Q: An arginine stands on one of the target's helices, beside a nonpolar patch. The target is a co-chaperone DjlA N-terminal domain-containing protein from Chlorobiales: MSETINEALAGTEGDNTLSASDSFAAIALVAVAADGQVSPEENQQLTNTLTRMKLYEGWSKEQFSAMLKRINGVMRRLGVSGLIAEAARSISPDLKETVFAVASDLTLADGAVEEPEKRFLNHLQSELGIANETATKIVEVMVLKNKG

The starting design is a 93-residue minibinder: SKIEERGDELIEEAIENGGKGFLAFLEFMLEEIKEEFPDNEELIEKVEKLIEEASEIAEKLEKGEADEEDKINIIILVFKLYIYYEFGKEENQ

The predicted pose of the binder on its target:
């Protein structure tokens, strides 16, 4: 039921529903790519970040692989902006700042805040509905944290 | 685009059946990016590095030596290629 139904849902117009787990991982994936660094260490950082979260507790590598394939499918059909919008719609209101903080941490991992990172974080802030004051505090903390 | 239409088939083929088709896909993606964004040297260099990493995993796939972490990593690398392509479209000058 799971994979066949997922393929049917992914194949229908406008039916690109993501679970909360899929949505968090999708945002994290875009955040890692927005950082602009290309290294095997980034992939490991992403995997370590996700596997330490309660959302993925007990997940096998096969479950992660299947989730990544679902996310790729949505991204291919909707593009990056569509993926972010769909993911943001699935994040519960009480987790939206958490998602933004993790994404900021991953986007700013090298400690630099350059124009592509700003564009991504501004877009994500808008989609999640994060207040400007809160978003600024989160980004400032991540810049400080990632200097070390 | 051709990258978007063929990519899923090649990723699944590489994961299940080995890396020859996937290597051809990576070369195709690089050529498309060079043709579409010839002046974006930074993007091209990032894509070339990413393709080099993906090619190492593709060799493991061909030899039957890839583990589940390798399969996860190759999916992530393809995701990054799509993201870099989209970023290149936003910068298209």
């Amino acid at each position: 039921m799971s994979e066949t139904i997922n393929e049917a849902l992914a194949g229908t117009e406008g039916d690109n529903t993501l679970s909360a787990s899929d949505s968090f991982a999708a945002i994290a994936l875009v955040a890692v790519a927005a950082d602009g660094q290309v290294s095997p260490e980034e992939n490991q950082q992403l995997t370590n970040t996700l596997t330490r979260m309660k959302l993925y507790e007990g997940w096998s590598k096969e479950q992660f692989s299947a989730m990544l394939k679902r996310i790729n499918g949505v991204m291919r059909r909707l593009g990056v902006s569509g993926l972010i919008a769909e993911a943001a719609r699935s994040i519960s209101p009480d987790l939206k700042e958490t998602v933004f903080a993790v994404a900021s941490d991953l986007t700013l991992a090298d400690g630099a805040v350059e124009e592509p990172e700003k564009r991504f974080l501004n877009h994500l802030q808008s989609e999640l509905g994060i207040a400007n004051e809160t978003a600024t505090k989160i980004v400032e903390v991540m810049v400080l944290k990632n200097k070390g | 685009s051709k990258i978007e239409e063929r990519g899923d088939e090649l990723i699944e083929e590489a994961i299940e059946n080995g890396g020859k088709g996937f290597l051809a896909f990576l070369e195709f993606m690089l050529e498309e990016i060079k043709e579409e964004f010839p002046d974006n040297e930074e993007l091209i260099e990032k894509v070339e590095k990413l393709i080099e990493e993906a090619s190492e995993i593709a060799e493991k796939l061909e030899k039957g030596e890839a583990d589940e972490e390798d399969k996860i990593n190759i999916i992530i690398l393809v995701f990054k290629l799509y993201i870099y392509y989209e970023f290149g479209k936003e910068e298209n000058q």

How do they meet?

A: Binder helix 4 lies along the site, helix 3 meets the target's Val38 loop, and helix 1 reaches that arginine, Arg76. All structures and binding effects here are computed, not measured. Each step mutates the parent, the best design so far.

Q: Would I11F make a stronger or a weaker candidate?

A: Stronger, by prediction. On helix 1, isoleucine has no lasting target contact, whereas the longer phenylalanine reaches the target's Leu9 and Arg76, probably adding buried surface. It becomes the parent.

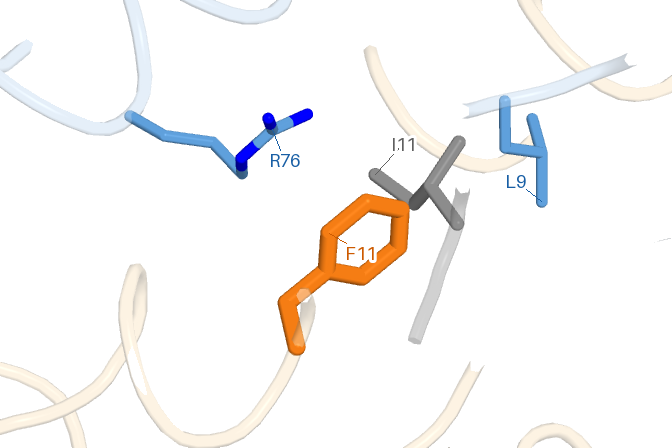
I11F with Leu9 and Arg76: old side chain gray, new one orange, target residues blue. Here and below, any dashes link polar atoms that lie close in one sampled model; the text counts only contacts that most of the models share.

Q: Suppose F22I/I75L/E86L were present. Would binding be poorer?

A: No, it is predicted to be about the same, so the parent stays. Helix 2's Ile22 gives up the target's Ile5 and Leu9. On helix 4, Leu75 keeps most of isoleucine's contacts, and Leu86 only grazes the target.

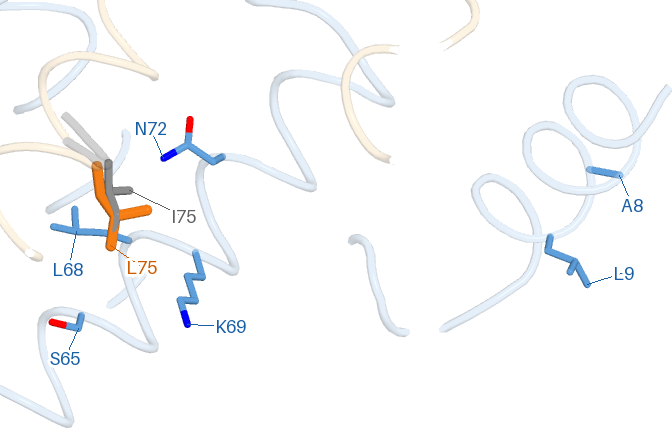
I75L with target Ser65, Leu68 and Lys69.

Q: Which binds more tightly, E53Q/I72G/Y82K or the parent?

A: The parent, in the model. The pose shifts, and although helix 3's Gln53 hydrogen-bonds to target Asn43, Gly72 loses target Lys61 and Lys82 loses target Arg76. Stripping bulk from helix 4 may be the cost.

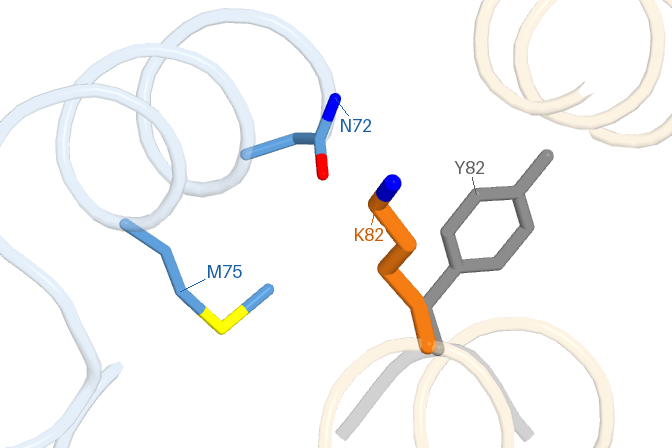
Y82K with target Asn72 and Met75, the old binder overlaid on the new pose.

Q: Where does F25Y/F79N/F87M stand against the parent?

A: Ahead in predicted binding, and it is carried forward. As the pose shifts, helix 4's Asn79 trades some nonpolar contacts for hydrogen bonds to the target's Asn72 and Leu68 backbone, which may anchor the helix. Met87 keeps target Ala34, and Tyr25 has no stable contact. No single mutation can be credited.

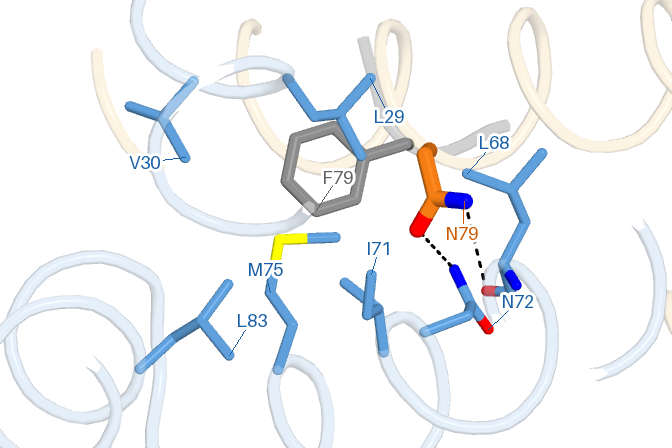
F79N with target Leu29, Leu68, Asn72 and Met75.

Q: How does K49F/I76Y/M87L affect binding?

A: Unfavourably, the prediction says. Helix 3's Phe49 still meets target Val38, but on helix 4, Tyr76 swaps target Leu68 for Leu29 and Leu87 lets go of target Ala34. Tyrosine may be too bulky there.

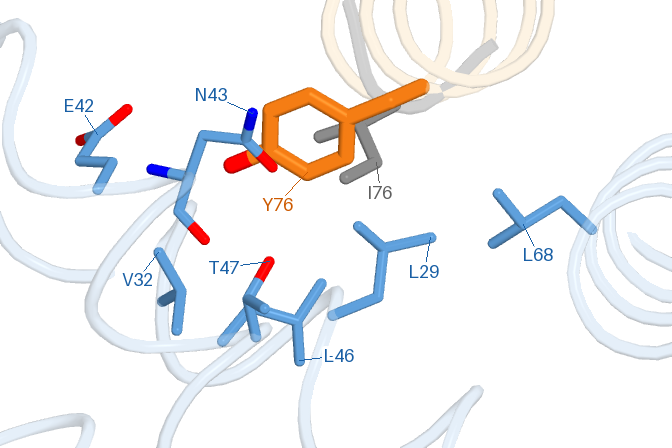
I76Y with target Leu29, Asn43, Leu46 and Leu68.

Q: Does L50I/E53I/E69Q make the binder stickier?

A: No, about equally sticky as modelled, and it is not kept. Ile50, like leucine, only brushes target Val38. Ile53 loses a hydrogen bond to target Asn43, while helix 4's Gln69 bonds to target Thr47 and Lys61. Gains and losses may cancel.

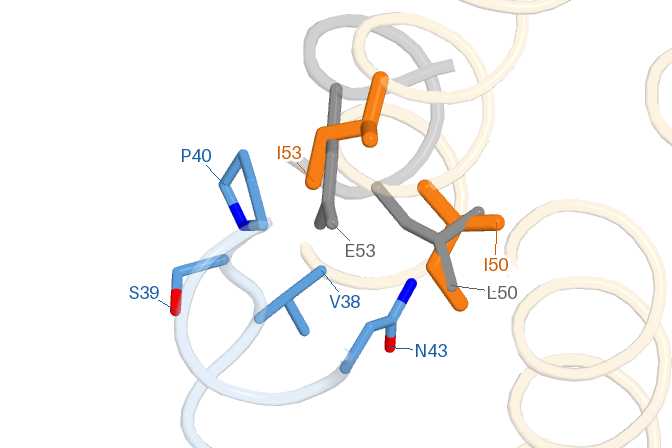
E53I and L50I with target Val38, Ser39, Pro40 and Asn43.

Q: Is E12D/E53Q/L77E/E86L a stronger or a weaker candidate?

A: Stronger, the model suggests, and it becomes the parent. Gln53 hydrogen-bonds to the target's Ser39 backbone, and helix 4's Glu77 takes over the bond to target Asn43, which leucine cannot make. Leu86 spreads from target Val80 to Met75 and Gly79; Asp12 stays clear. Gln53 and Leu86 each appeared earlier without a gain, so the combination may matter.

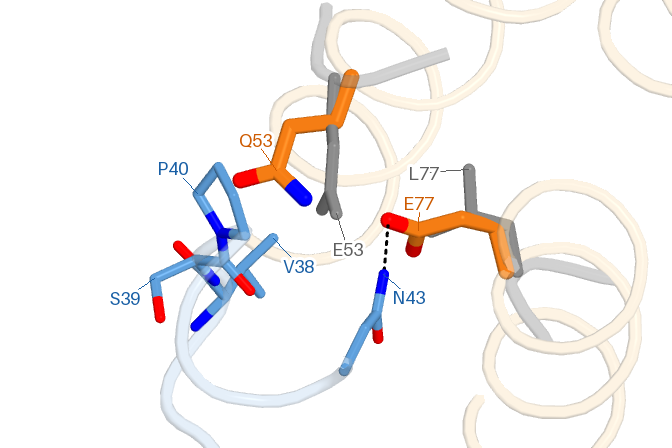
E53Q and L77E with target Val38, Ser39, Pro40 and Asn43.

Q: With D8V/F11N/I15G/E90T, would binding be poorer?

A: Yes, predicted to be far poorer. Valine cannot keep Asp8's salt bridge to target Arg76, and the other three positions lose target Asn72, Lys69 and Ser81, respectively. Helix 1 probably gives up too much of its hold.

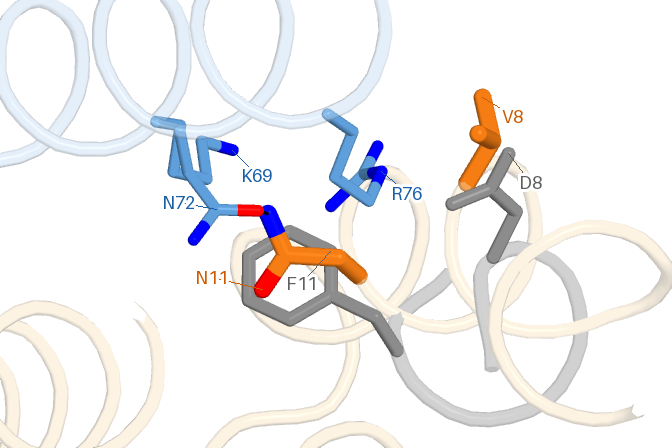
F11N and D8V with target Lys69, Asn72 and Arg76.

Q: Which binds more tightly, K80H or the parent?

A: The parent, by a wide predicted margin. Helix 4's Lys80 forms a salt bridge with target Glu42 and a hydrogen bond with target Asn43. Histidine, shorter and mostly neutral, makes neither and rests against target Leu29 and Val38. Both reach and charge seem to count.

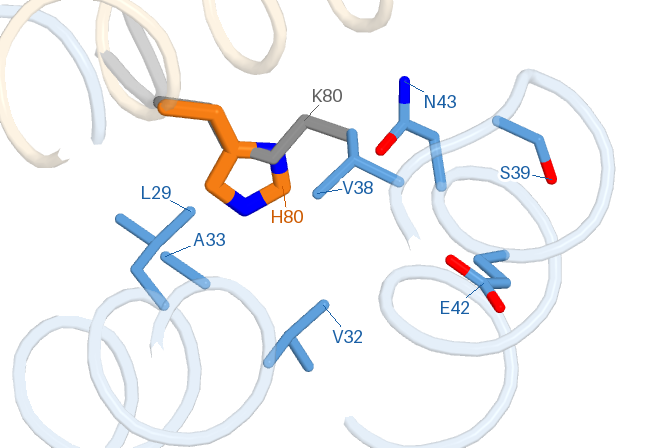
K80H with target Leu29, Val38, Glu42 and Asn43.

Q: Where does I15Q/I75V/E77R/E91D stand?

A: Behind the parent in computed binding. Gln15 adds a hydrogen bond to target Lys69, and Asp91 preserves the salt bridge to target Arg119. However, the smaller Val75 loses target Ser65, and Arg77 drops the bond to target Asn43, plausibly outweighing that gain.

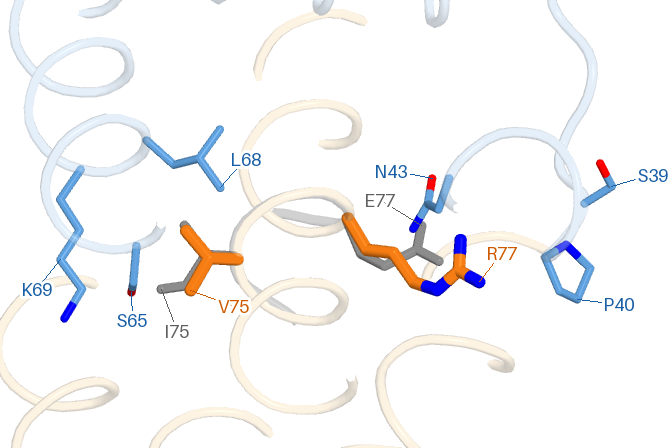
I75V and E77R with target Asn43, Ser65 and Leu68.

Q: What does K71R do to binding?

A: The predicted effect is neutral, and the parent stays. At this helix 4 position the charge is conserved and neither side chain engages the target.

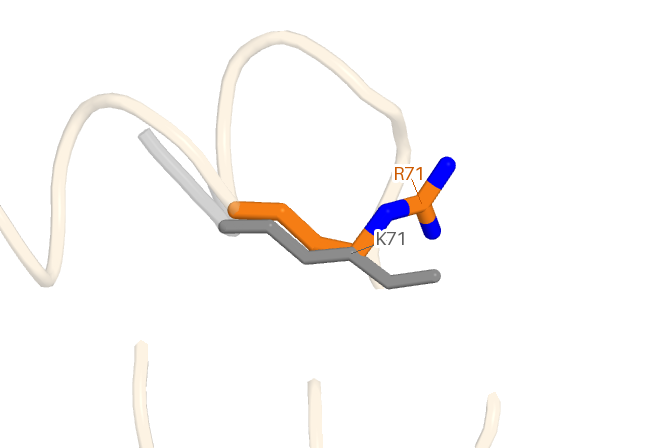
K71R, with no target residue close enough to draw.

Q: Does F11Y/I75L/I83A make the binder stickier?

A: Yes, in the model, and it is carried forward. Tyr11 adds target Arg76 to its Asn72 contact, and Leu75 adds target Lys69. On helix 4, Ala83 gives up most of isoleucine's nonpolar contact. It might let the helix settle closer, but its share cannot be separated.

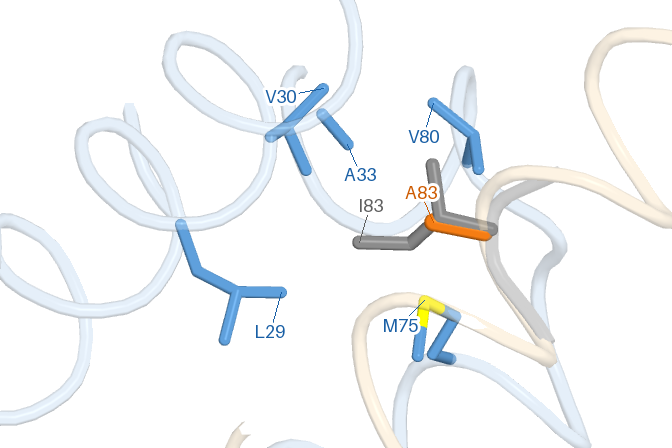
I83A with target Leu29, Val30, Ala33, Met75 and Val80.

Q: Would L75R/E77D/Y82R/Y84I be stronger or weaker?

A: Much weaker, by prediction. Arg75 loses target Lys69, and Ile84 scarcely reaches target Ala33 and Val38, where tyrosine rested. Asp77 keeps its bond to target Asn43, and Arg82 gains one to target Asn72. Still, both arginines face a positively charged stretch of target, which may repel them.

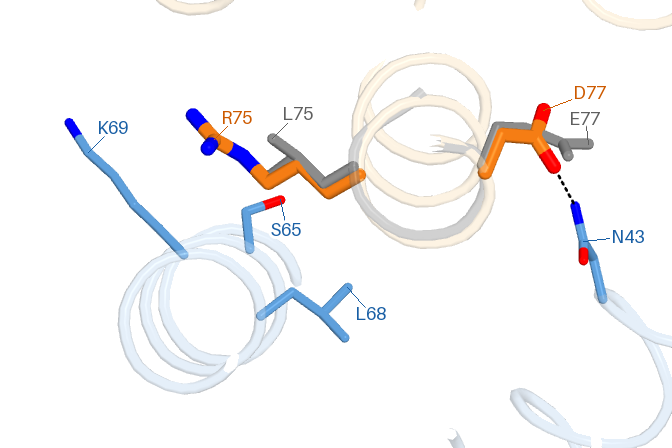
L75R and E77D with target Asn43, Ser65, Leu68 and Lys69.

Q: Suppose I3T were present. Would binding suffer?

A: Yes, the predicted loss is large. Helix 1's Ile3 only skims target Arg76, and threonine stays clear. The binder's Lys49 also loses target Val38, but the contacts do not explain so large a drop.

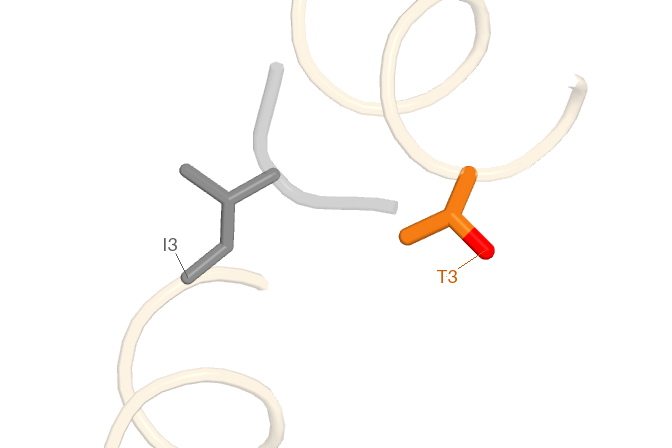
I3T, the old binder overlaid on the new pose, with no target residue close enough to draw.

Q: Which binds more tightly, Y25E/Q53G/L75F or the parent?

A: The parent, by far, as modelled. In the parent, Tyr25 now hydrogen-bonds to target Arg76; glutamate loses this despite its complementary charge, perhaps for lack of reach. Gly53 abandons target Ser39 and Pro40, and Phe75 loses target Lys69.

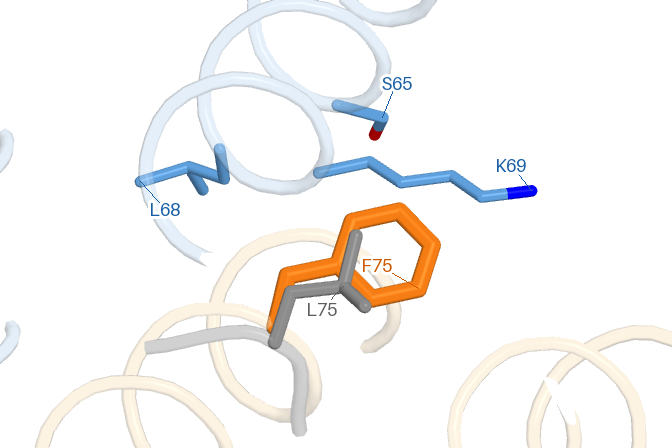
L75F with target Ser65, Leu68 and Lys69.

Q: Where does Y11L/Y25F/M87F stand?

A: Far behind in predicted binding. Leu11 loses target Asn72 and Arg76, and Phe25 lacks the hydroxyl that bonded to that arginine. Phe87 adds target Ala34 and Val80, apparently too little to compensate.

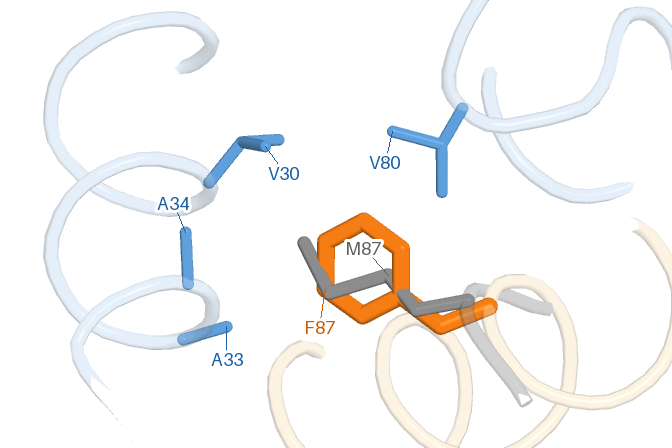
M87F with target Ala33, Ala34 and Val80.

Q: What is the effect of N79K?

A: Strongly unfavourable, by prediction. The model finds no reliable placement for the binder, so the new contacts are unknown. Asn79 sits against target Leu29 and Met75 with its amide hydrogen-bonded, and a long, charged lysine probably suits that nonpolar setting poorly.

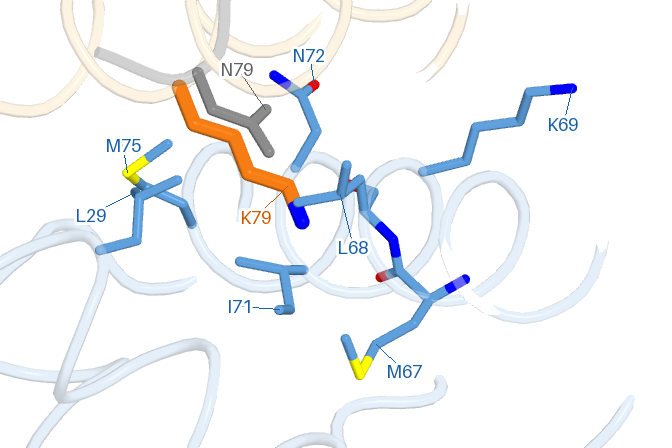
N79K overlaid on the earlier pose, with target Leu29, Leu68, Asn72 and Met75.

Q: Does Y82W/A83Q/L86M make the binder stickier?

A: No, it is predicted to be less sticky. Trp82 keeps tyrosine's partners, Gln83 bonds to the target's Val30 backbone, and Met86 swaps target Met75 for Arg76. Nearby, the binder's Met87 and Glu90 lose target Ala33 and Ser81, suggesting crowding.

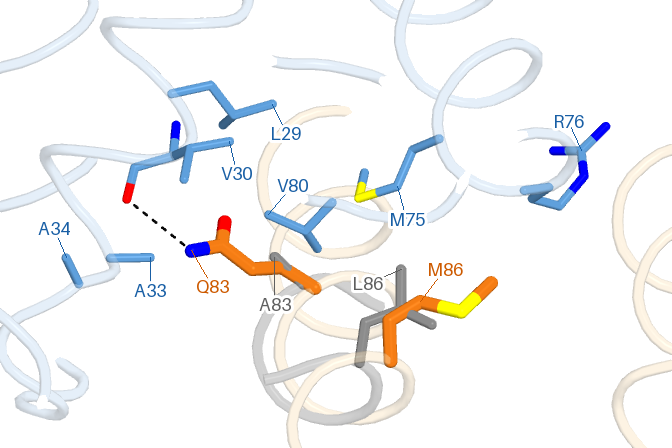
L86M and A83Q with target Val30, Met75, Arg76 and Val80.

Q: Which design is best overall?

A: The one reached with F11Y/I75L/I83A, predicted to bind far better than the start and with a confidently modelled interface: SKIEERGDELYDEAIENGGKGFLAYLEFMLEEIKEEFPDNEELIEKVEKLIEQASEIAEKLEKGEADEEDKINILIEVNKLYAYYLMGKEENQ

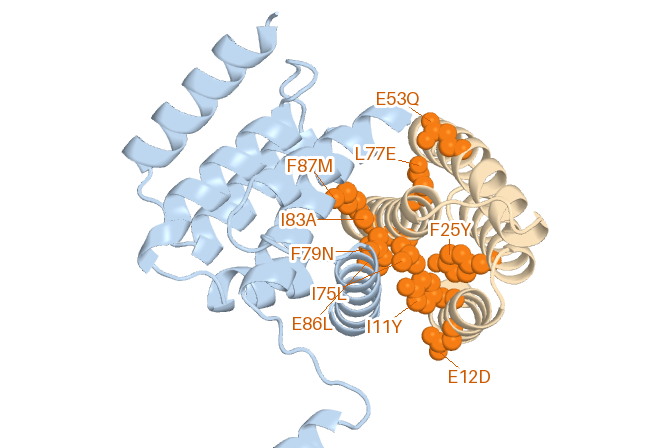
The final complex, target pale blue and binder pale orange, with side chains that differ from the start as orange spheres.

Q: What does this target want from a binder?

A: On helix 4, the predictions favor Lys80 against target Glu42 and Asn43, a compact, hydrogen-bonding Asn79, and Glu77 beside target Asn43. Around these they favor aliphatic side chains at binder positions 72, 75, 76 and 86, tyrosines at 82 and 84, and a small residue at 83. Target Arg76 is best met by the binder's Asp8, an aromatic ring at 11 and Tyr25, while binder Lys49 and Gln53 hold the target's Val38 loop.

The clearest things to avoid are histidine at binder position 80, lysine at 79 and, for unclear reasons, threonine at 3. Arginines along helix 4's contact face and glycines in place of contacting side chains also look unfavourable, though that evidence comes from grouped mutations.